Scientist: An arginine on one strand of the target, a bacterial glycine--tRNA ligase, meets tyrosine, tryptophan and glutamine from our nanobody. Numbering is sequential along each chain, with no antibody scheme.

The target: MTVAVLPLVKKDGIAEVAKELELSLREEFTTFFDLSGAIGRRYRRMDEIGTPYCITVDYQSLDDRTVTLRYRDSMEQVRIGMDEIVSAIKEANKNYKRVEK

The starting binder: DVQLVESGGGLVQAGGSLRLSCAASGFTYDDYAEYWGRQAPGKGREWVSGISASSGITAYASSVKGRFTISRDNAKNTLYLQMNNLKPEDTALYYCVKQGPLTADDESDEPPPTYWGQGTQVTVSS

The two are predicted to dock like this:
Amino acid sequence: MTVAVLPLVKKDGIAEVAKELELSLREEFTTFFDLSGAIGRRYRRMDEIGTPYCITVDYQSLDDRTVTLRYRDSMEQVRIGMDEIVSAIKEANKNYKRVEK
Amino acid sequence: DVQLVESGGGLVQAGGSLRLSCAASGFTYDDYAEYWGRQAPGKGREWVSGISASSGITAYASSVKGRFTISRDNAKNTLYLQMNNLKPEDTALYYCVKQGPLTADDESDEPPPTYWGQGTQVTVSS
């Protein structure tokens, strides 16, 4: 499964935190890192190519180590701790495969 | 004015239960993602639990999974955290956060609106 990691902006350490996170997630998932354009355009691009999960890193991530996890299929978002990203995506993947059958 | 007010904290014996509330005023927020965080004395902030706008997705830190339950009542503009089987290490200031969604229509670089509560103290005695 592919996970996109999207820094909200390129400045103030946010892109660097997002890149570090993307590299750590690469141990479990195929990852995509995208800095191009406004966040909504990036979500549309990921939706169009079928990327099922987007992680957005923003200024709040620097304060409390949380990120936004967006689910393509439902368009739902949840704010979760960085340490819970892998387990959350693995859980969603199990439910997705069961539903598709 | 948007205002978030936590309540339900207090002193409780280990093994006890508390139910925290976070009441919002000043807007309807049925499309916001919400979460609880906590901060123990001398420690950094720790994410505890999050819930999606529809309540269809919930997530918990491993340290609280199975003991805490997050829920929301959009009609009352209120977020809840049911805390069972409390332990001394759960002692902290608990705060709620409400964050506006980022959508595929968002054409700006601006962060989403984010609102913080002041927190309610939970103290668990051994």

Colleague: That is the target's Arg79, in a site of strands, helices and loops. Every structure and binding effect here is computed, and none is measured.

Scientist: What about swapping the binder's valine 97 to leucine and serine 108 to threonine? In CDR3, Val97 grazes the target's Gln60, and Ser108 its Ala38 and Ile39.

Colleague: Predicted binding is about the same, so neither is kept. Both new side chains still only brush the target.

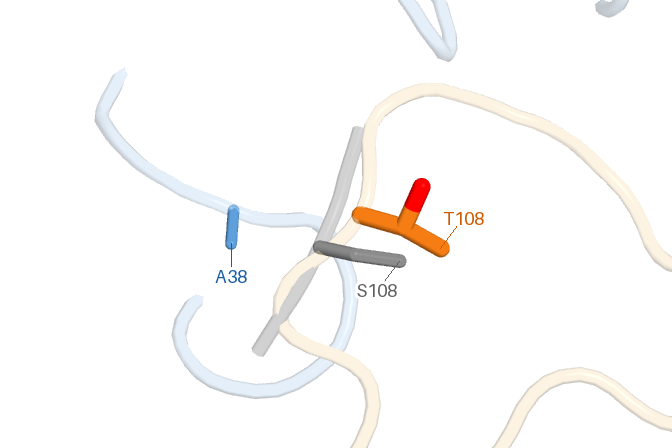
Serine 108 to threonine near the target's Ala38, with the old side chain gray, the new one orange and target residues blue. The close-ups each come from a single predicted structure, whose polar contacts are dashed; only those that persist from model to model count as bonds in the text.

Scientist: And alanine 104 to glutamate with aspartate 109 to asparagine, also in CDR3? Ala104 touches the target's Arg44 and hydrogen-bonds to it through the backbone; Asp109 rests against Val9.

Colleague: This variant is a better predicted binder, and both swaps carry forward. Glu104 keeps the Arg44 contacts, reaches Met75 and forms a salt bridge with Arg70. Asn109 hydrogen-bonds to the target's backbone at Leu8, Gly37 and Ile39. Charge pairing and an amide that can donate hydrogen bonds are both plausible reasons, and they can't be separated here.

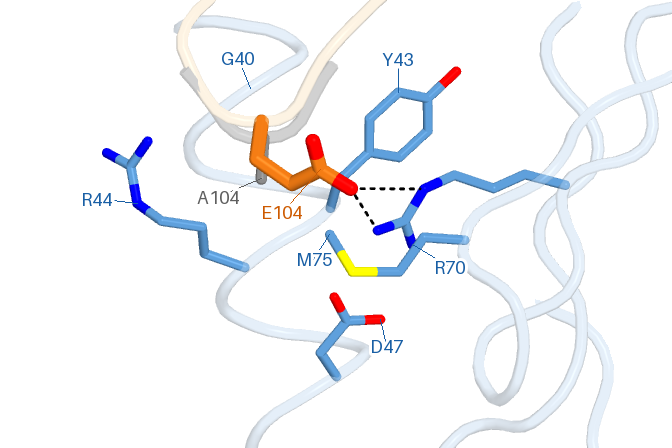
Alanine 104 to glutamate, with the target's Arg44, Arg70 and Met75.

Scientist: In CDR2, Ser52 hydrogen-bonds to the target's Glu76. What does serine 52 to isoleucine do?

Colleague: It is expected to hurt badly, and no reliable bound arrangement emerges. Isoleucine has no hydroxyl and may be too bulky here.

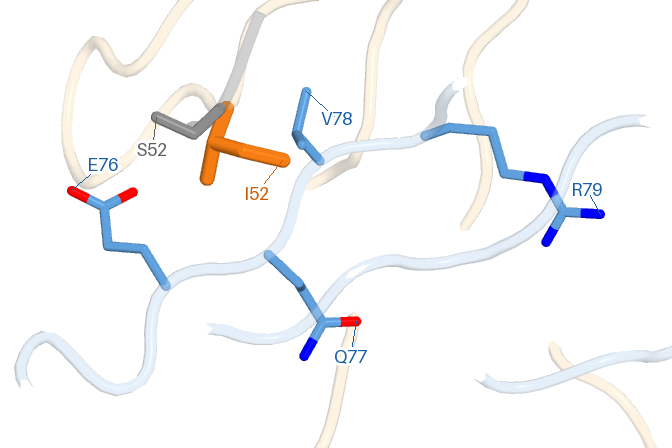
Serine 52 to isoleucine, overlaid on the earlier design's pose beside the target's Glu76 and Val78.

Scientist: How about serine 52 to asparagine with glutamine 99 to serine? CDR3's Gln99 hydrogen-bonds to the target's Gln60 and Arg79.

Colleague: That makes a poorer predicted binder. Asn52 keeps the Glu76 bond and touches Val78, but Ser99 seems too short for glutamine's bonds. Either swap could be responsible.

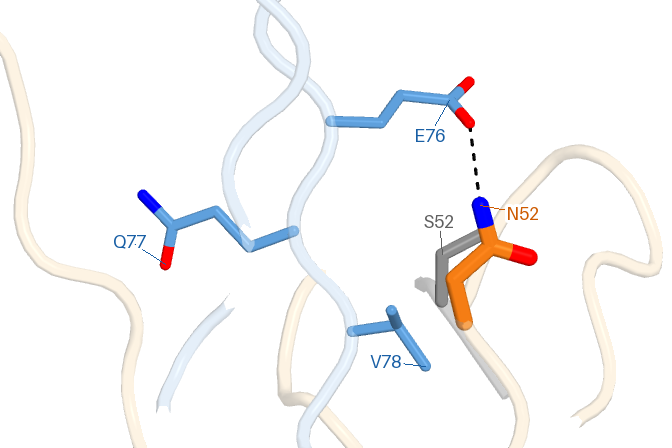
Serine 52 to asparagine, with the target's Glu76 and Val78.

Scientist: Take proline 101 to valine and leucine 102 to proline. In CDR3, Pro101 skims the target's Gln77, while Leu102 bonds to it through the backbone and lies against Tyr43 and Thr56.

Colleague: Little change is predicted, and neither stays. Val101 meets Gln77 more fully, and Pro102 keeps the backbone bond while touching Ile39 and Tyr43. The binder's Gln99 loses its Gln60 bond, so gains and losses may cancel.

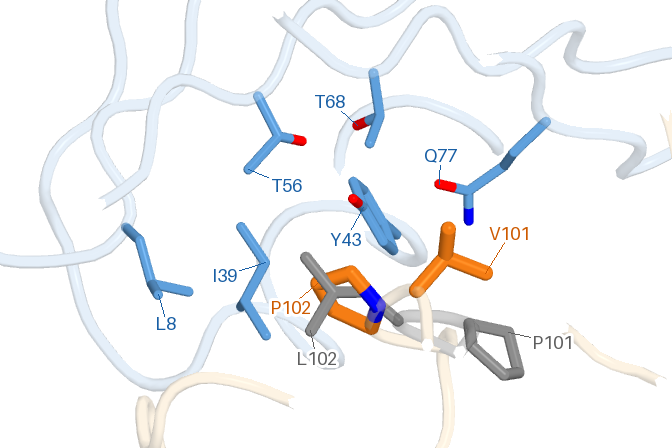
Leucine 102 to proline and proline 101 to valine, with the target's Ile39, Tyr43 and Gln77.

Scientist: CDR1's Ala33 only just reaches the target's Gln77, Val78 and Arg79. Alanine 33 to leucine?

Colleague: The swap is expected to help, and joins the best design so far. Leu33 settles against Gln77, and the binder's Leu102 gains contact with Ile39, although Gln99 loses its Gln60 bond. The longer side chain probably fills space over the strand.

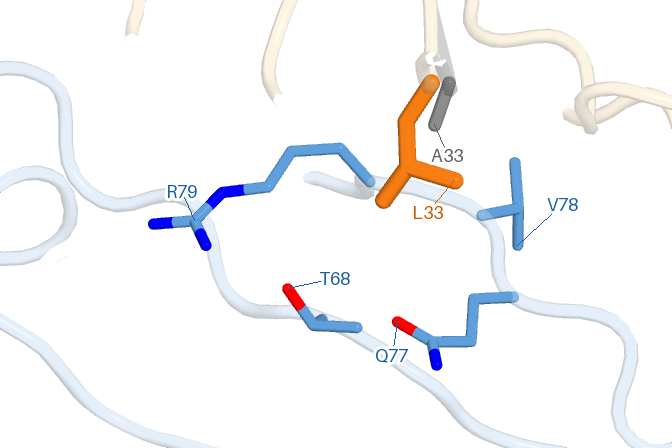
Alanine 33 to leucine, with the target's Gln77, Val78 and Arg79.

Scientist: What of tyrosine 29 to serine, glycine 50 to asparagine and serine 108 to threonine together? CDR1's Tyr29 has no lasting target contact, CDR2's Gly50 grazes Val78 and Arg79, and Ser108 grazes Ala38 and Ile39.

Colleague: They give a better predicted binder, and all three are kept. Asn50 touches Val78 and hydrogen-bonds to Arg79's backbone, while the binder's Leu33 now also reaches Thr68, Val78 and Arg79. Ser29 and Thr108 add little contact. An amide meeting the strand's backbone is a tempting explanation, but no variant isolates it.

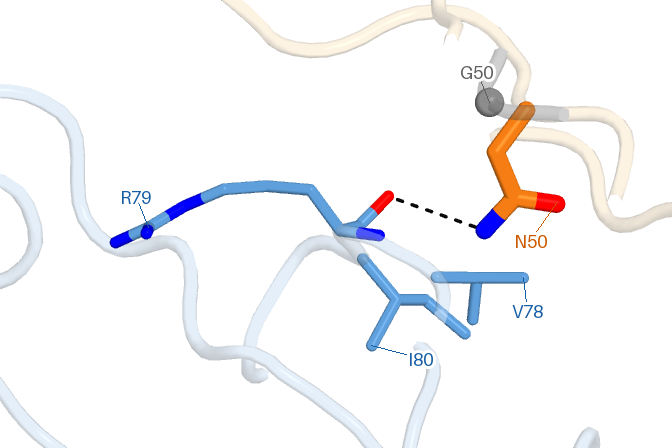
Glycine 50 to asparagine, with the target's Val78, Arg79 and Ile80.

Scientist: With Leu33 spanning the target's Thr68 and Gln77 through Arg79, what does leucine 33 to threonine do?

Colleague: It leaves predicted binding roughly level, so leucine stays. Thr33 holds only Val78, but the binder's Pro101 picks up Gln77 and Asp106 picks up Ile39, perhaps compensating.

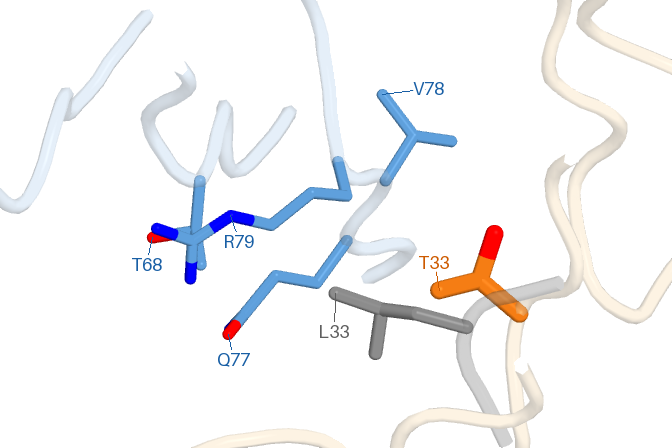
Leucine 33 to threonine, with the target's Thr68, Gln77, Val78 and Arg79.

Scientist: Consider tyrosine 35 to glutamine, glutamate 104 to isoleucine and aspartate 106 to methionine. CDR1's Tyr35 bonds to the target's Gln60 and touches Arg79. In CDR3, Glu104 pairs with Arg70, and Asp106 shares a backbone hydrogen bond with Gly40.

Colleague: This is a far poorer predicted binder. Gln35 preserves tyrosine's contacts, but Ile104 cannot form the salt bridge, and Met106 touches Ile39 without the Gly40 bond. The binder's Leu33 and Asn50 also lose strand contacts. Removing acids near the target's arginines may matter, though the blame can't be assigned.

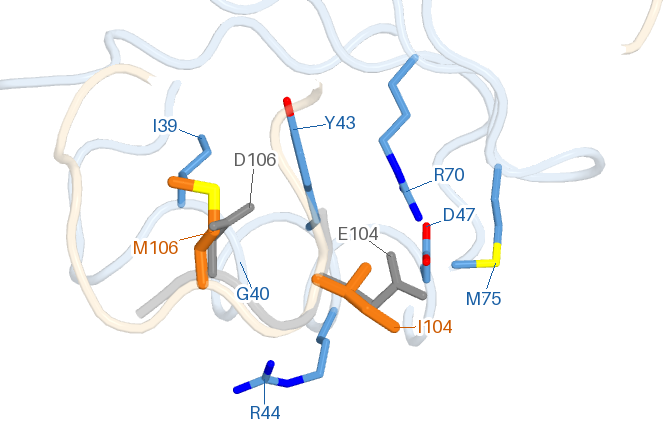
Glutamate 104 to isoleucine and aspartate 106 to methionine, with the target's Ile39, Gly40, Arg44 and Arg70.

Scientist: CDR2's Ile57 leans on the target's Tyr71. What about isoleucine 57 to serine?

Colleague: It is expected to hurt. Ser57 merely brushes Glu76, and the binder's Ala53 loses its backbone bond to that residue. A small polar group probably can't replace hydrocarbon against the ring.

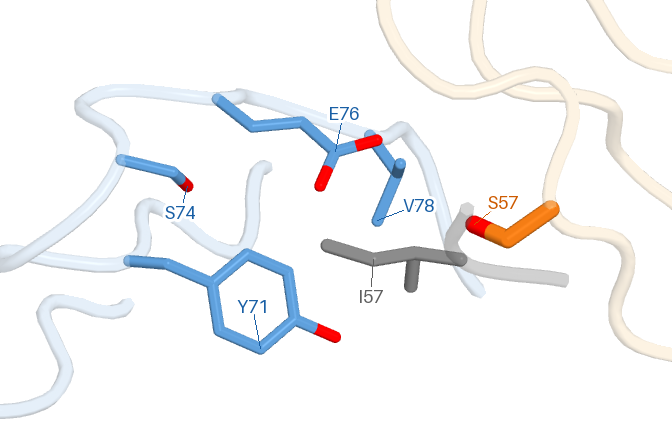
Isoleucine 57 to serine, with the target's Tyr71 and Glu76.

Scientist: And isoleucine 57 to valine, at that same Tyr71 contact?

Colleague: That variant is also a poorer predicted binder. Valine is hydrophobic but makes no persistent target contact, which suggests that reach matters.

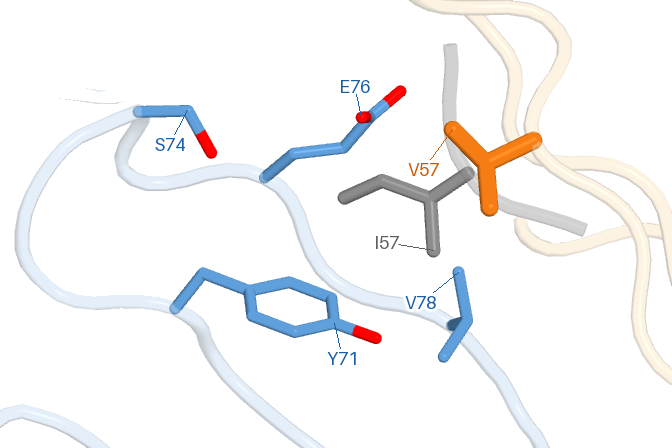
Isoleucine 57 to valine, with the target's Tyr71, Glu76 and Val78.

Scientist: CDR3's Pro111 lightly touches the target's Leu8. Proline 111 to leucine?

Colleague: No real difference is expected, and proline remains. Leu111 meets Asp58 and Gln60, polar partners that may offer it little, and the binder's Glu104 ends up near the like-charged Asp47.

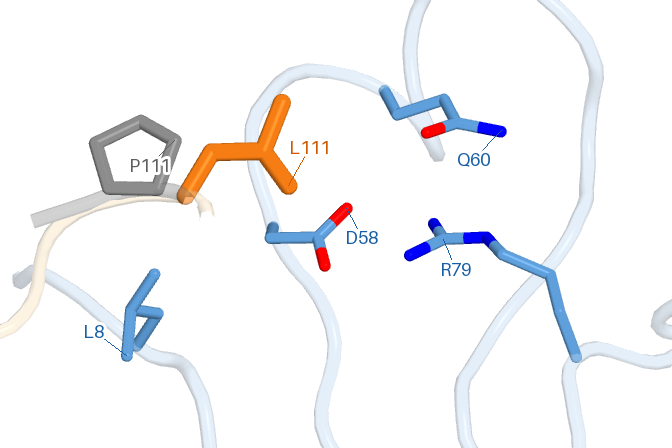
Proline 111 to leucine, with the target's Leu8, Asp58 and Gln60.

Scientist: How does tyrosine 35 to tryptophan fare, given tyrosine's bond to the target's Gln60 and contact with Arg79?

Colleague: About as well as the best design so far in predicted binding, so it isn't adopted. Trp35 still lies against Arg79, but neither it nor the binder's Gln99 bonds to Gln60. Those bonds appear dispensable here.

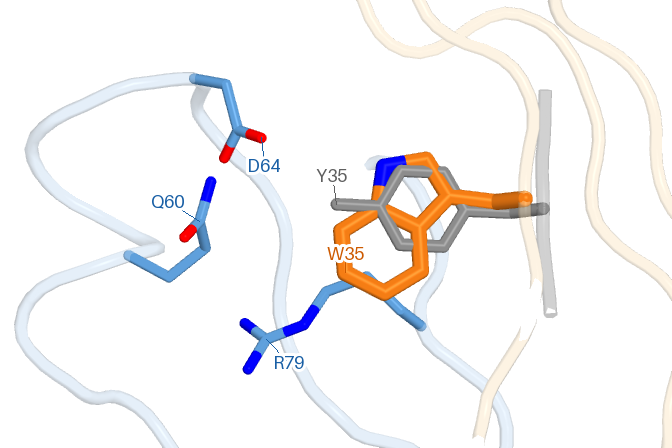
Tyrosine 35 to tryptophan, with the target's Gln60, Asp64 and Arg79.

Scientist: CDR2's Ser54 bonds to the target's Glu76 through both backbone and side chain. Serine 54 to isoleucine?

Colleague: The predicted effect is neutral, and serine stays. Ile54 keeps the backbone bond and rests against Glu76, and the binder's Ser55 adds a backbone bond there. That may offset losing both the hydroxyl and Ile57's contact with Tyr71.

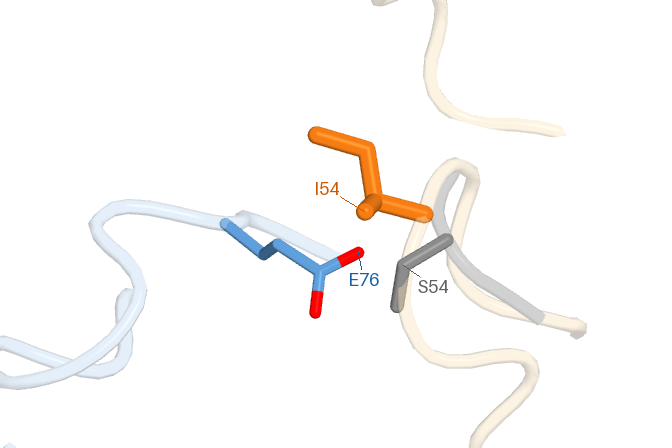
Serine 54 to isoleucine, with the target's Glu76.

Scientist: Ser52 now only skims the target's Glu76 and Val78. What happens with serine 52 to tryptophan?

Colleague: It is expected to hurt greatly. Trp52 presses against Glu76 and Gln77, but the binder's Ala53 and Ser54 lose their backbone bonds to Glu76. Bulk probably displaces the loop, which would fit the isoleucine and asparagine variants too.

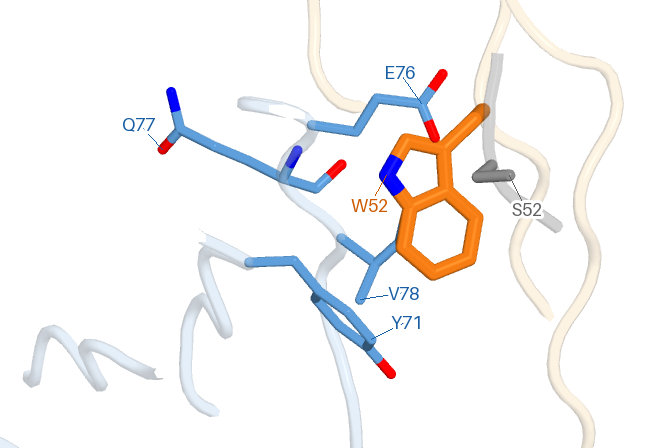
Serine 52 to tryptophan, with the target's Glu76 and Gln77.

Scientist: And leucine 33 to phenylalanine with asparagine 50 to isoleucine? Leu33 covers the target's Thr68 and Gln77 through Arg79; Asn50 touches Val78 and bonds to Arg79's backbone.

Colleague: The pair yields a much poorer predicted binder. Phe33 loses Thr68, and Ile50 touches Arg79 and Ile80 without the bond. The binder's Trp47 also loses its own bond to Arg79's backbone, and Tyr35 no longer lies against Arg79. Crowding or the missing amide could explain it.

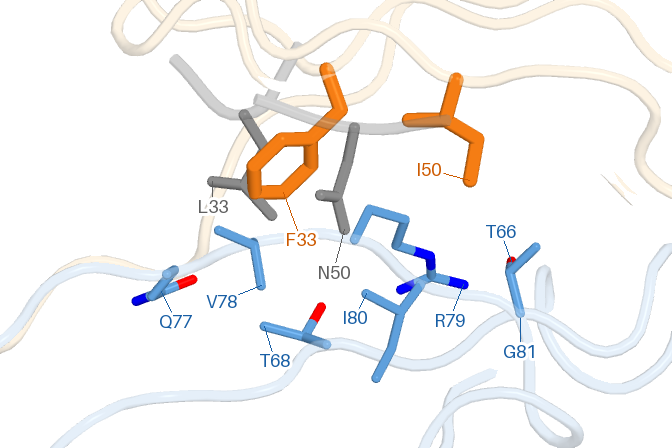
Leucine 33 to phenylalanine and asparagine 50 to isoleucine, with the target's Thr68, Val78, Arg79 and Ile80.

Scientist: Which design is best overall?

Colleague: The one with Ser29, Leu33, Asn50, Glu104, Thr108 and Asn109. It is a far better predicted binder than the start, with a confidently modelled interface.

Its sequence: DVQLVESGGGLVQAGGSLRLSCAASGFTSDDYLEYWGRQAPGKGREWVSNISASSGITAYASSVKGRFTISRDNAKNTLYLQMNNLKPEDTALYYCVKQGPLTEDDETNEPPPTYWGQGTQVTVSS

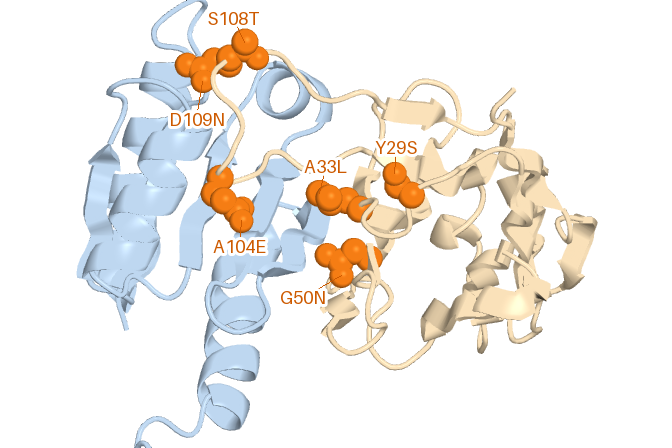
The final complex, with the target pale blue, the binder pale orange and side chains that differ from the start as orange spheres.

Scientist: So what does this target want from a binder?

Colleague: The predictions favor close cover of its strand from Glu76 to Gly81. On the binder, that means leucine or threonine at 33, tyrosine or tryptophan at 35, and Asn50 and the unchanged framework Trp47 bonding to Arg79's backbone. They favor a small serine at 52, letting CDR2's backbone meet Glu76, and isoleucine's reach at 57, toward Tyr71. In CDR3, they favor an acid at 104 facing the target's Arg44 and Arg70, together with an amide at 109 for its exposed backbone.

They disfavor bulk at 52, a shorter side chain at 57, and larger hydrophobic residues at 33 and 50 together. Losing Gln99 or the acids at 104 and 106 also looks risky, though those swaps appear only in combinations.